# Mutating an antibody against BamE

The target is BamE from an unclassified Janthinobacterium, a subunit of the machine that assembles β-barrel proteins in the bacterial outer membrane.

Target sequence: MQIKLVPTLIIATLLAGCSGAPSESEVRDALSREMTLQTPSFLQVDIPGVVAKIKVLGCSKADTSGYLCDIQGVEGQVSGMRFIKTDKGWSVARK

The binder is an antibody Fv, starting as: VH: QVQLVQSGGGVVQPRRSLRLSCAASGFTFSLLLMHWVRQAPGKGLEWVAVIGFNGKGKYYADSVKGRFTVSRDNSKNTLYLQMNSLRAEDTSVYYCARLFLIFTPGGTLQRLLDTWGQGTLVTVSS VL: QPVLTQPPSASGSPGQRVTISCSGSSSNIAGLDVNWYQQLPGTAPKLLIYSNDERPSGVPDRFSGSKSGTSASLAISGLQSEDEAVYYCAAFGDEDNPRMVFGGGTKLTVL

Predicted structure:
């Protein structure tokens, strides 16, 4: 089921300088840009407010490229999303 | 627990007014757009209106434009529908629903009405 | 603005598979994401399928959606008496003057 993800509580110990994964603030920035890009102008959504309430539960290297991160939305729902680093920073990977 | 509880319906005569309320709980109401959808007795669903998170960006179905006004009070977590100049064809069960945005695993943003109120019957009868 | 057309009724026996179609004019469904709502008698609509084929948490996997060209479909396998309901397809309209459009609804009877 594409939107059903097994909730995983991971107490991640962040090791500074050794991780290539995006930070929580980098994930929030990528999500904010992607929501802005994909939200039609007539849909007035509080994107900063939504992004501020999203939690990053953990990231791991993806099989293809970038990092697969478990994102907890404002309602507690968990989705796996892939992030790739571009010349403009971290971005949500399509597909 | 996400919940939408509606009130304000009833029987009214044509050309009169009525105000519907939809009280939200269990989520951050001020983040999300809200919709009104109605259903005439024995008929299908008809979209009525949408309002943006901050009370701006209001859009209406042609059948109600100029007569109905959607509004919200984020300090009270409440959505409203003011219905003026009511007609017999406005007789319906009125539902409020929230618009939720979700990313698919493929990275596309999707719109859905994931939570609906219980419905409020409005009967316009002479 | 788009028009979504559904058959007014459908029926099946317990355990069977039924499909409910949703067709639009040639310009409106191919580029639109289709949602499906279930309305049990006397209740509010409930989201059943979104984004053509995505199933929200809590919806049984015997409900599935698909879209091909100018048509979308809801399939219900392993039909049960509790599936007796009206099913609506829906899509959001144009970017400049947004509206949500519902099909006419399909009343499913379980024999």
């Amino acid at each position: 089921m594409q939107i059903k993800l097994v909730p995983t509580l991971i107490i991640a110990t962040l090791l500074a300088g050794c991780s290539g994964a995006p930070s929580e603030s980098e994930v929030r920035d990528a999500l904010s840009r992607e929501m802005t890009l994909q939200t039609p102008s007539f849909l007035q959504v509080d994107i900063p407010g939504v992004v501020a309430k999203i939690k990053v539960l953990g990231c791991s290297k993806a099989d293809t490229s970038g990092y697969l991160c478990d994102i907890q939305g404002v309602e507690g729902q968990v989705s796996g999303m892939r992030f790739i680093k571009t010349d403009k920073g971290w971005s949500v990977a399509r597909k | 627990q996400v919940q939408l509880v509606q009130s304000g319906g009833g029987v009214v005569q044509p050309r009169r007014s009525l105000r519907l309320s939809c009280a939200a709980s269990g989520f951050t109401f001020s983040l999300l757009l809200m919709h009104w959808v109605r259903q005439a007795p024995g008929k299908g669903l008809e979209w009525v209106a949408v309002i943006g998170f901050n009370g701006k960006g209001k859009y209406y179905a042609d059948s109600v434009k100029g007569r109905f006004t959607v509004s919200r009070d984020n300090s009270k977590n409440t959505l409203y529908l003011q219905m003026n100049s009511l007609r017999a064809e406005d007789t319906s069960v009125y539902y409020c629903a929230r618009l939720f945005l979700i990313f698919t695993p493929g990275g596309t943003l999707q719109r859905l009405l994931d939570t609906w109120g219980q419905g409020t019957l409005v009967t316009v009868s002479s | 603005q788009p028009v979504l057309t559904q058959p007014p009724s459908a029926s099946g026996s317990p355990g069977q598979r039924v499909t409910i179609s949703c067709s639009g004019s040639s310009s409106n469904i191919a580029g639109l994401d289709v949602n499906w709502y279930q309305q049990l008698p006397g209740t509010a609509p409930k989201l059943l399928i979104y984004s053509n084929d995505e199933r929200p948490s809590g919806v049984p996997d015997r409900f599935s959606g698909s879209k091909s060209g100018t048509s979308a479909s809801l399939a219900i396998s392993g039909l049960q008496s509790e599936d007796e309901a009206v099913y609506y397809c829906a899509a959001f309209g144009d970017e400049d003057n947004p509206r949500m459009v519902f099909g006419g609804g399909t009343k499913l009877t379980v024999l």

The site spans helical residues between L31 and K53, the T39–D46 loop, and strands and loops between V74 and K95. Target residues carry no prefix, while H: and L: mark the antibody's heavy and light chains, each numbered sequentially. Every structure and effect on binding here comes from computation, not experiment.

## L:R55K/L:S57T

Q: Neither CDR-L2 residue keeps in contact with BamE. Does binding get better or worse with L:R55K/L:S57T?

A: Most likely neither, by the prediction. These conservative replacements also stay off the target, and the starting design remains the running best.

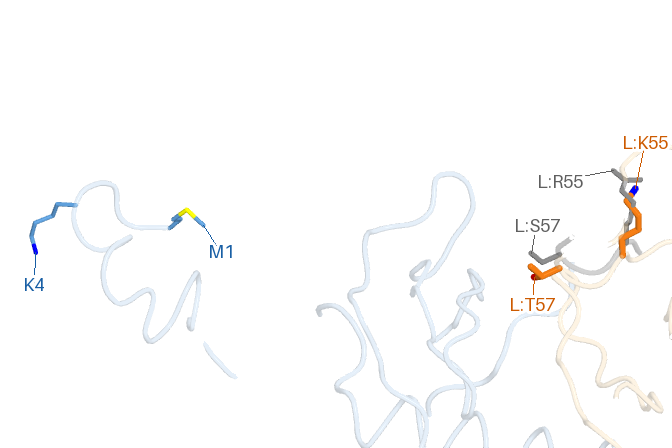
L:R55K/L:S57T with target M1 and K4; in close-ups, old side chains are gray, new ones orange and target residues blue. These views use one predicted model apiece and draw its polar contacts as dashes; some don't hold up in repeat predictions, and the text doesn't count them.

## H:F103N/H:T108Q

Q: In CDR-H3, H:F103 nestles against L31, E34, M35 and M81, while H:T108 grazes Q38. Is H:F103N/H:T108Q deleterious to binding?

A: Yes, severely so in the prediction. The mutant cannot be placed reliably on BamE. A small polar asparagine probably suits that greasy patch poorly, though H:T108Q may share the blame.

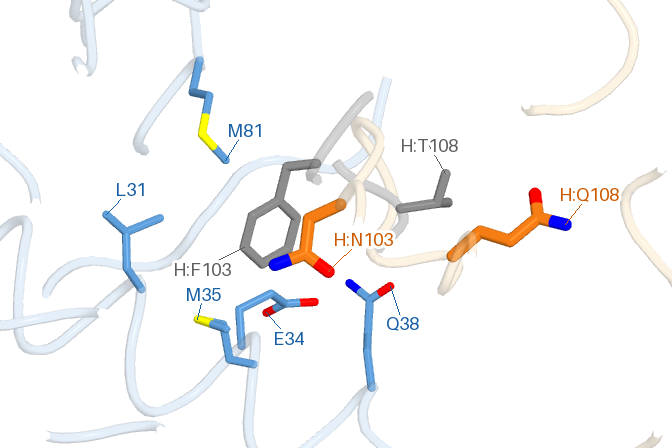
H:F103N/H:T108Q overlaid on the running best's pose, with target L31, E34, M35, Q38 and M81.

## H:L99N/H:F103L

Q: H:L99 rests on L43, and H:F103 covers the patch around M35. Does H:L99N/H:F103L hold the target more tightly?

A: Seemingly not; its predicted grip loosens. H:N99 lets go of L43, H:L103 reaches only M81, and contacts with Q44, V50 and V74 disappear elsewhere. Both mutations remove hydrophobic surface, so either could be responsible.

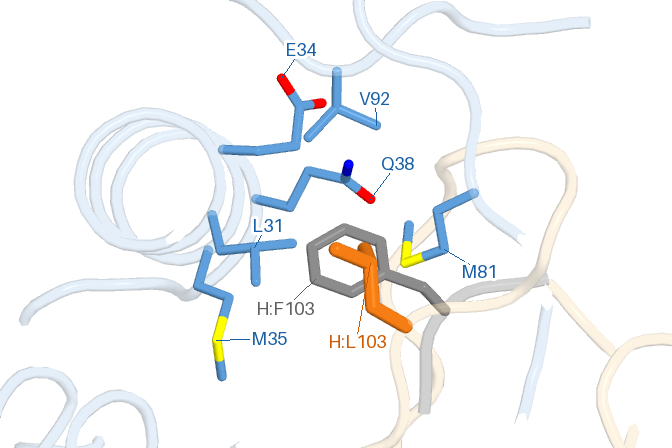
H:F103L with target L31, E34, M35, Q38, M81 and V92.

## H:L101F/H:R111T

Q: In CDR-H3, H:L101 touches V45 and H:R111 lies against L43. True or false: H:L101F/H:R111T would outperform the running best.

A: False, the two are predicted to tie. The larger H:F101 adds M35 and V50 to its contacts, but H:T111 loses L43. Gain and loss may cancel.

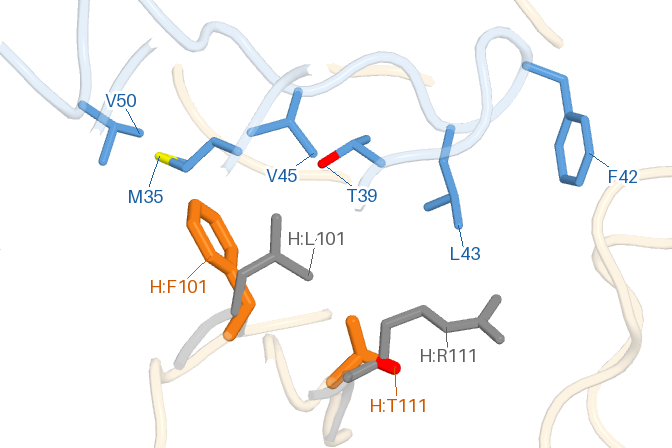
H:L101F/H:R111T with target M35, T39, F42, L43, V45 and V50.

## H:F27G

Q: H:F27, in CDR-H1, only brushes E75. Does H:F27G help or hurt binding?

A: Neither, in the model. Glycine loses that touch, while H:T28 leaves K53 and H:F100 leaves V74. These contacts appear dispensable.

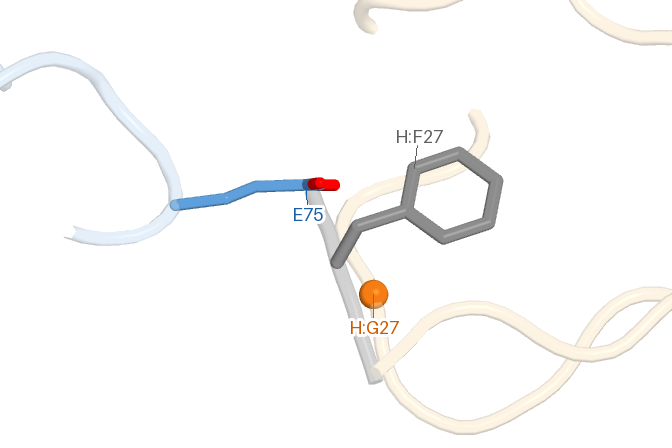
H:F27G with target E75.

## H:F100I/L:P98L

Q: H:F100 spreads across V74, E75 and Q77, and L:P98 in CDR-L3 meets F42. Is H:F100I/L:P98L deleterious?

A: No, it is predicted to be neutral. H:I100 keeps only E75, while L:L98 reaches both F42 and L43. New contacts with Q77 and S79 elsewhere may offset the lost ring.

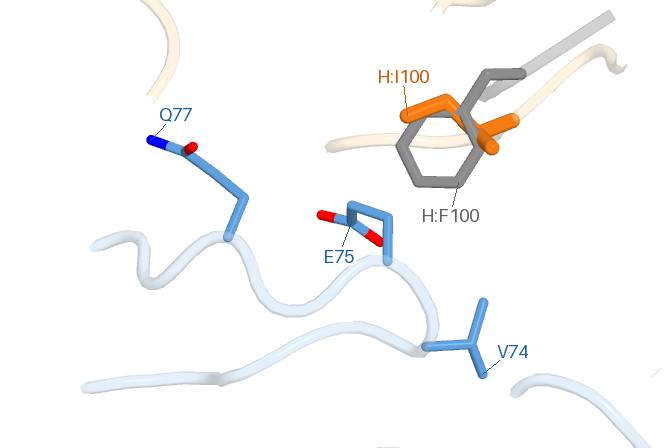
H:F100I with target V74, E75 and Q77.

## L:E54K

Q: L:E54, in CDR-L2, has no lasting partner on BamE. Does reversing its charge with L:E54K tighten the hold?

A: Seemingly not; the modelled grip stays similar. Lysine finds no partner either, so charge probably matters little here.

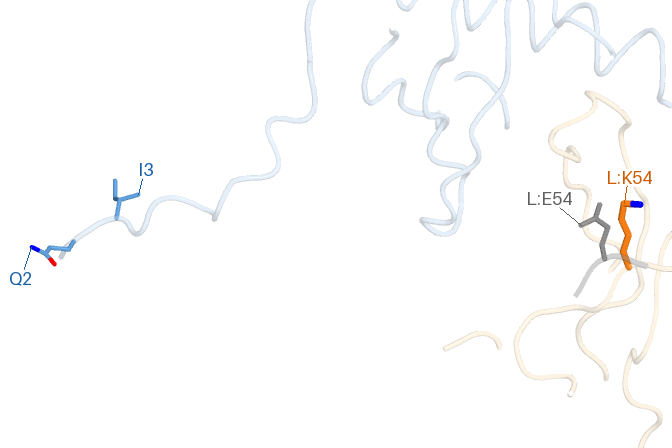
L:E54K with target Q2 and I3.

## L:S57P

Q: L:S57 also sits clear of the interface. True or false: L:S57P would outbind the running best.

A: False, the prediction is a tie. Proline restricts the backbone but engages nothing on BamE.

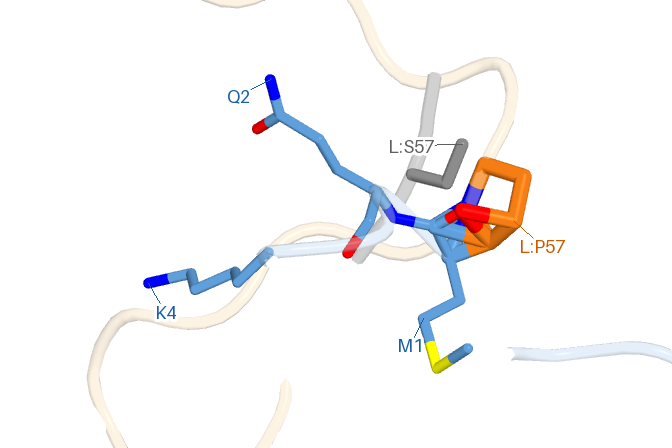
L:S57P with target M1, Q2 and K4.

## H:F53Y/H:T108D

Q: H:F53, in CDR-H2, lies along Q44, V45 and D46, with a backbone hydrogen bond to Q44. H:T108 skims Q38. Is binding better or worse with H:F53Y/H:T108D?

A: Better, the model says, and this becomes the running best. H:Y53 keeps the same contacts, H:D108 forms a salt bridge with R94, and the H:G107 backbone gains a hydrogen bond to that arginine. The charge pairing is the likelier cause, though neither mutation is tested alone.

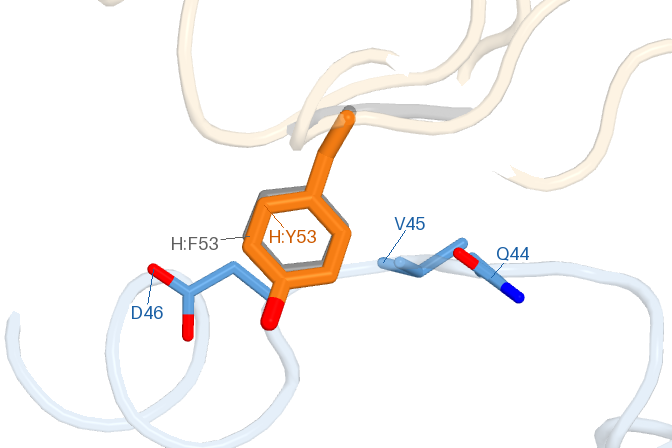
H:F53Y with target Q44, V45 and D46.

## H:F103Y/L:P98I

Q: H:F103 still sits on L31, E34, M35 and M81, and L:P98 on F42. Does H:F103Y/L:P98I harm binding?

A: Yes, the predicted damage is large. Both new residues keep the old partners, and only the bond from H:G107 to R94 is lost, so contacts hardly explain the drop. Burying tyrosine's hydroxyl could be costly, as could replacing proline in CDR-L3.

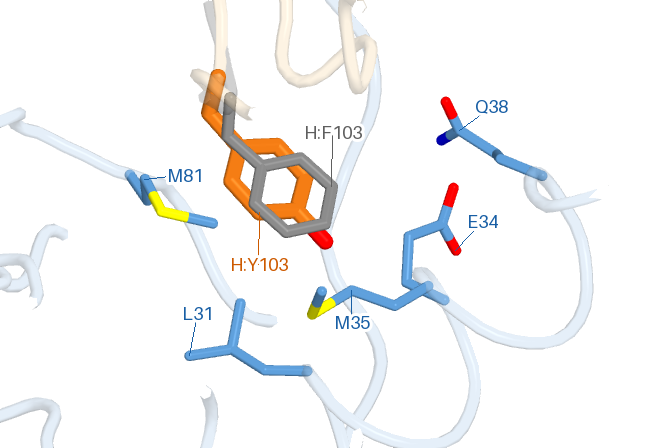
H:F103Y with target L31, E34, M35, Q38 and M81.

## H:F100H/H:G106Y

Q: H:F100 contacts V74, E75 and Q77, while H:G106 hydrogen-bonds to K95, backbone to backbone. Does H:F100H/H:G106Y hold on more tightly?

A: Seemingly not; the computed grip is similar. H:H100 only skims its neighbors, and H:Y106 trades the hydrogen bond for packing against K95. As with isoleucine earlier, phenylalanine at H:100 looks replaceable.

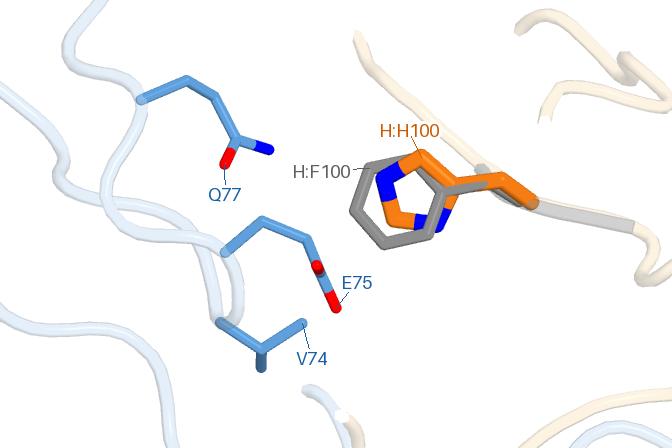
H:F100H with target V74, E75 and Q77.

## H:L31Y/H:R111H

Q: H:L31, in CDR-H1, touches D46, G49, V50 and K53 and shares a backbone hydrogen bond with D46. H:R111 leans on L43. True or false: H:L31Y/H:R111H would outperform the running best.

A: True, it is predicted to bind better, and both mutations carry forward. H:Y31 keeps those contacts and adds a hydrogen bond to the G49 backbone, while H:H111 meets T39 as well as L43. L:F92 now reaches L43, and L:E95 touches P40 and bonds to the S41 backbone. These gains plausibly outweigh the loss of H:T28 from K53 and H:F100 from V74, though credit cannot be divided between the mutations.

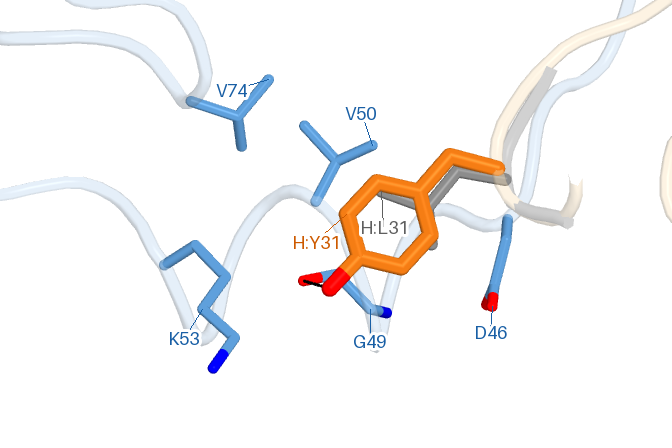
H:L31Y with target D46, G49, V50, K53 and V74.

## H:P105Y/H:L109K

Q: In CDR-H3, H:P105 grazes G80. H:L109 presses against M35 and Q38, and its backbone hydrogen-bonds to Q38. Does H:P105Y/H:L109K raise or lower affinity?

A: It lowers predicted affinity sharply, leaving no trustworthy binding pose. Lysine may bring an unwelcome charge beside M35, or losing proline may reshape the loop.

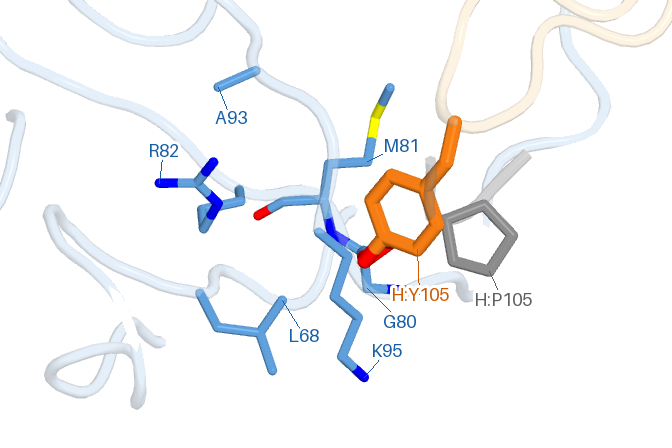
H:P105Y with target L68, G80, M81, R82, A93 and K95.

## H:F103L/L:F92I

Q: H:F103 occupies its patch beside M35, and L:F92 in CDR-L3 touches L43. Is H:F103L/L:F92I deleterious?

A: Yes, modelled binding weakens. L:I92 reaches F42 and L43, but H:L103 again retains only M81. L:E95 also leaves P40, and H:D114 comes near the like-charged E75. Two weaker mutants now share H:F103L, suggesting that leucine underfills the patch, though neither isolates it.

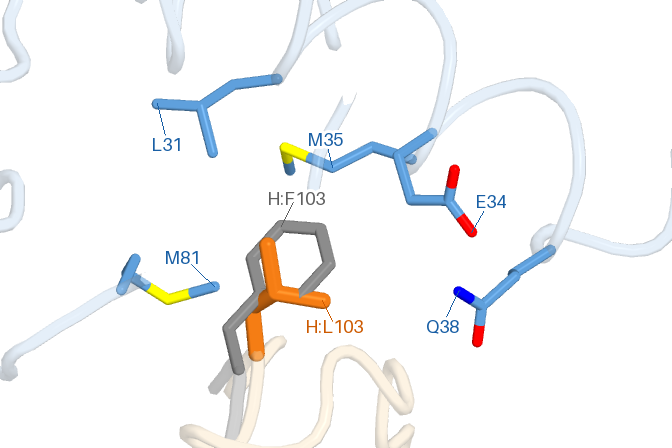
H:F103L with target L31, E34, M35, Q38 and M81.

## H:L33S

Q: H:L33, in CDR-H1, sits against L43, Q44 and V45. Does H:L33S strengthen the hold?

A: Seemingly yes; predicted binding improves, making this the running best. Serine only brushes those residues, while H:H111 gains P40. The contacts do not fully explain it, but a smaller side chain may let the target loop settle more comfortably.

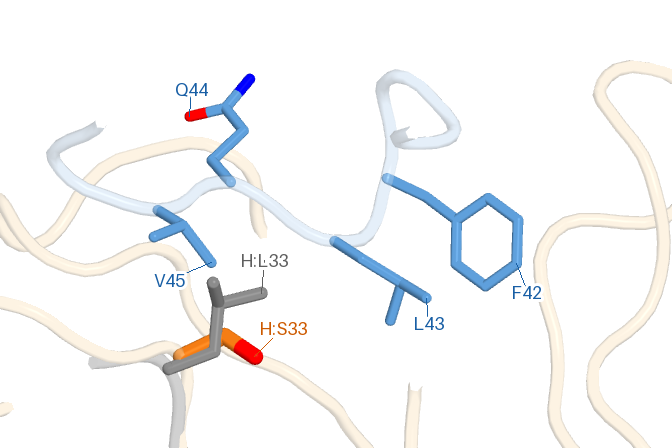
H:L33S with target F42, L43, Q44 and V45.

## H:G57D

Q: H:G57, in CDR-H2, lightly touches Q44. True or false: H:G57D would beat the running best at binding.

A: False, they are expected to tie. Aspartate makes fuller contact with Q44 to no evident benefit, and is not kept.

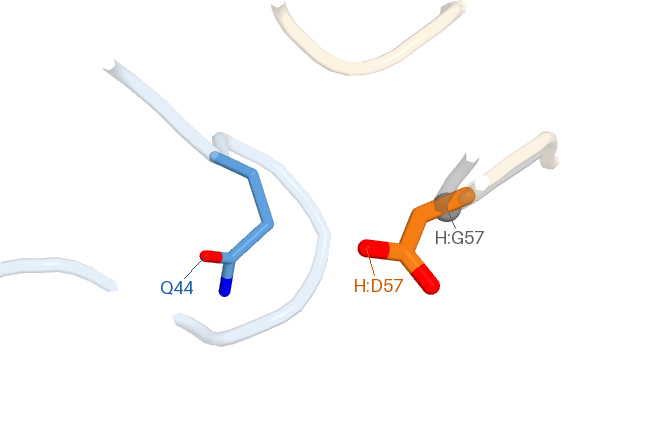
H:G57D with target Q44.

## The final design

The overall best carries H:L31Y/H:L33S/H:F53Y/H:T108D/H:R111H. It is predicted to bind far better than the start, with a confidently modelled interface.

Final sequence: VH: QVQLVQSGGGVVQPRRSLRLSCAASGFTFSYLSMHWVRQAPGKGLEWVAVIGYNGKGKYYADSVKGRFTVSRDNSKNTLYLQMNSLRAEDTSVYYCARLFLIFTPGGDLQHLLDTWGQGTLVTVSS VL: QPVLTQPPSASGSPGQRVTISCSGSSSNIAGLDVNWYQQLPGTAPKLLIYSNDERPSGVPDRFSGSKSGTSASLAISGLQSEDEAVYYCAAFGDEDNPRMVFGGGTKLTVL

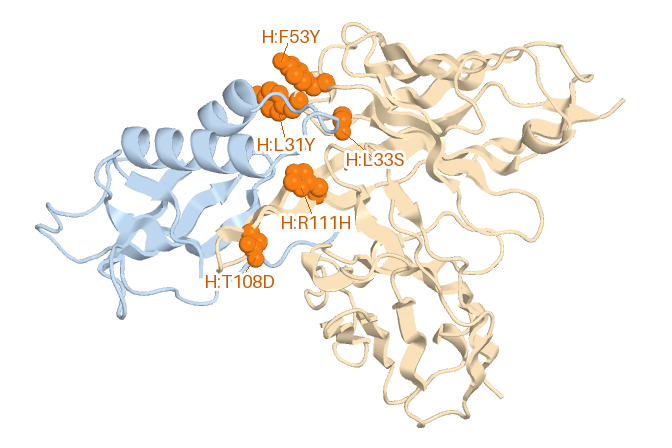
The final complex, with BamE pale blue, the antibody pale orange and mutated side chains as orange spheres.

## What BamE wants from a binder

The predictions favor hydrophobic side chains on the surface around M35: phenylalanine at H:103 and leucine at H:109. Every mutant altering either fares worse, although each includes a second mutation.

Along the T39–D46 loop, they favor tyrosines at H:31 and H:53, whose backbones bond to D46 and Q44, and histidine at H:111, which ends up hydrogen-bonded to T39. H:Y59, H:L99, H:L101, L:F92 and L:P98 cover the nonpolar F42, L43 and V45, while L:E95 bonds to S41. At H:33, small serine is preferred to leucine, the one gain traced to a single mutation.

Complementary charges complete the modelled interface, with H:D108 facing R94 and H:R98 facing E75. The CDR-L2 positions tried, along with H:27, H:57 and H:100, appear tolerant but offer no gain. The predictions argue against shrinking H:F103 or making it more polar, and against pairing lysine at H:109 with the loss of H:P105.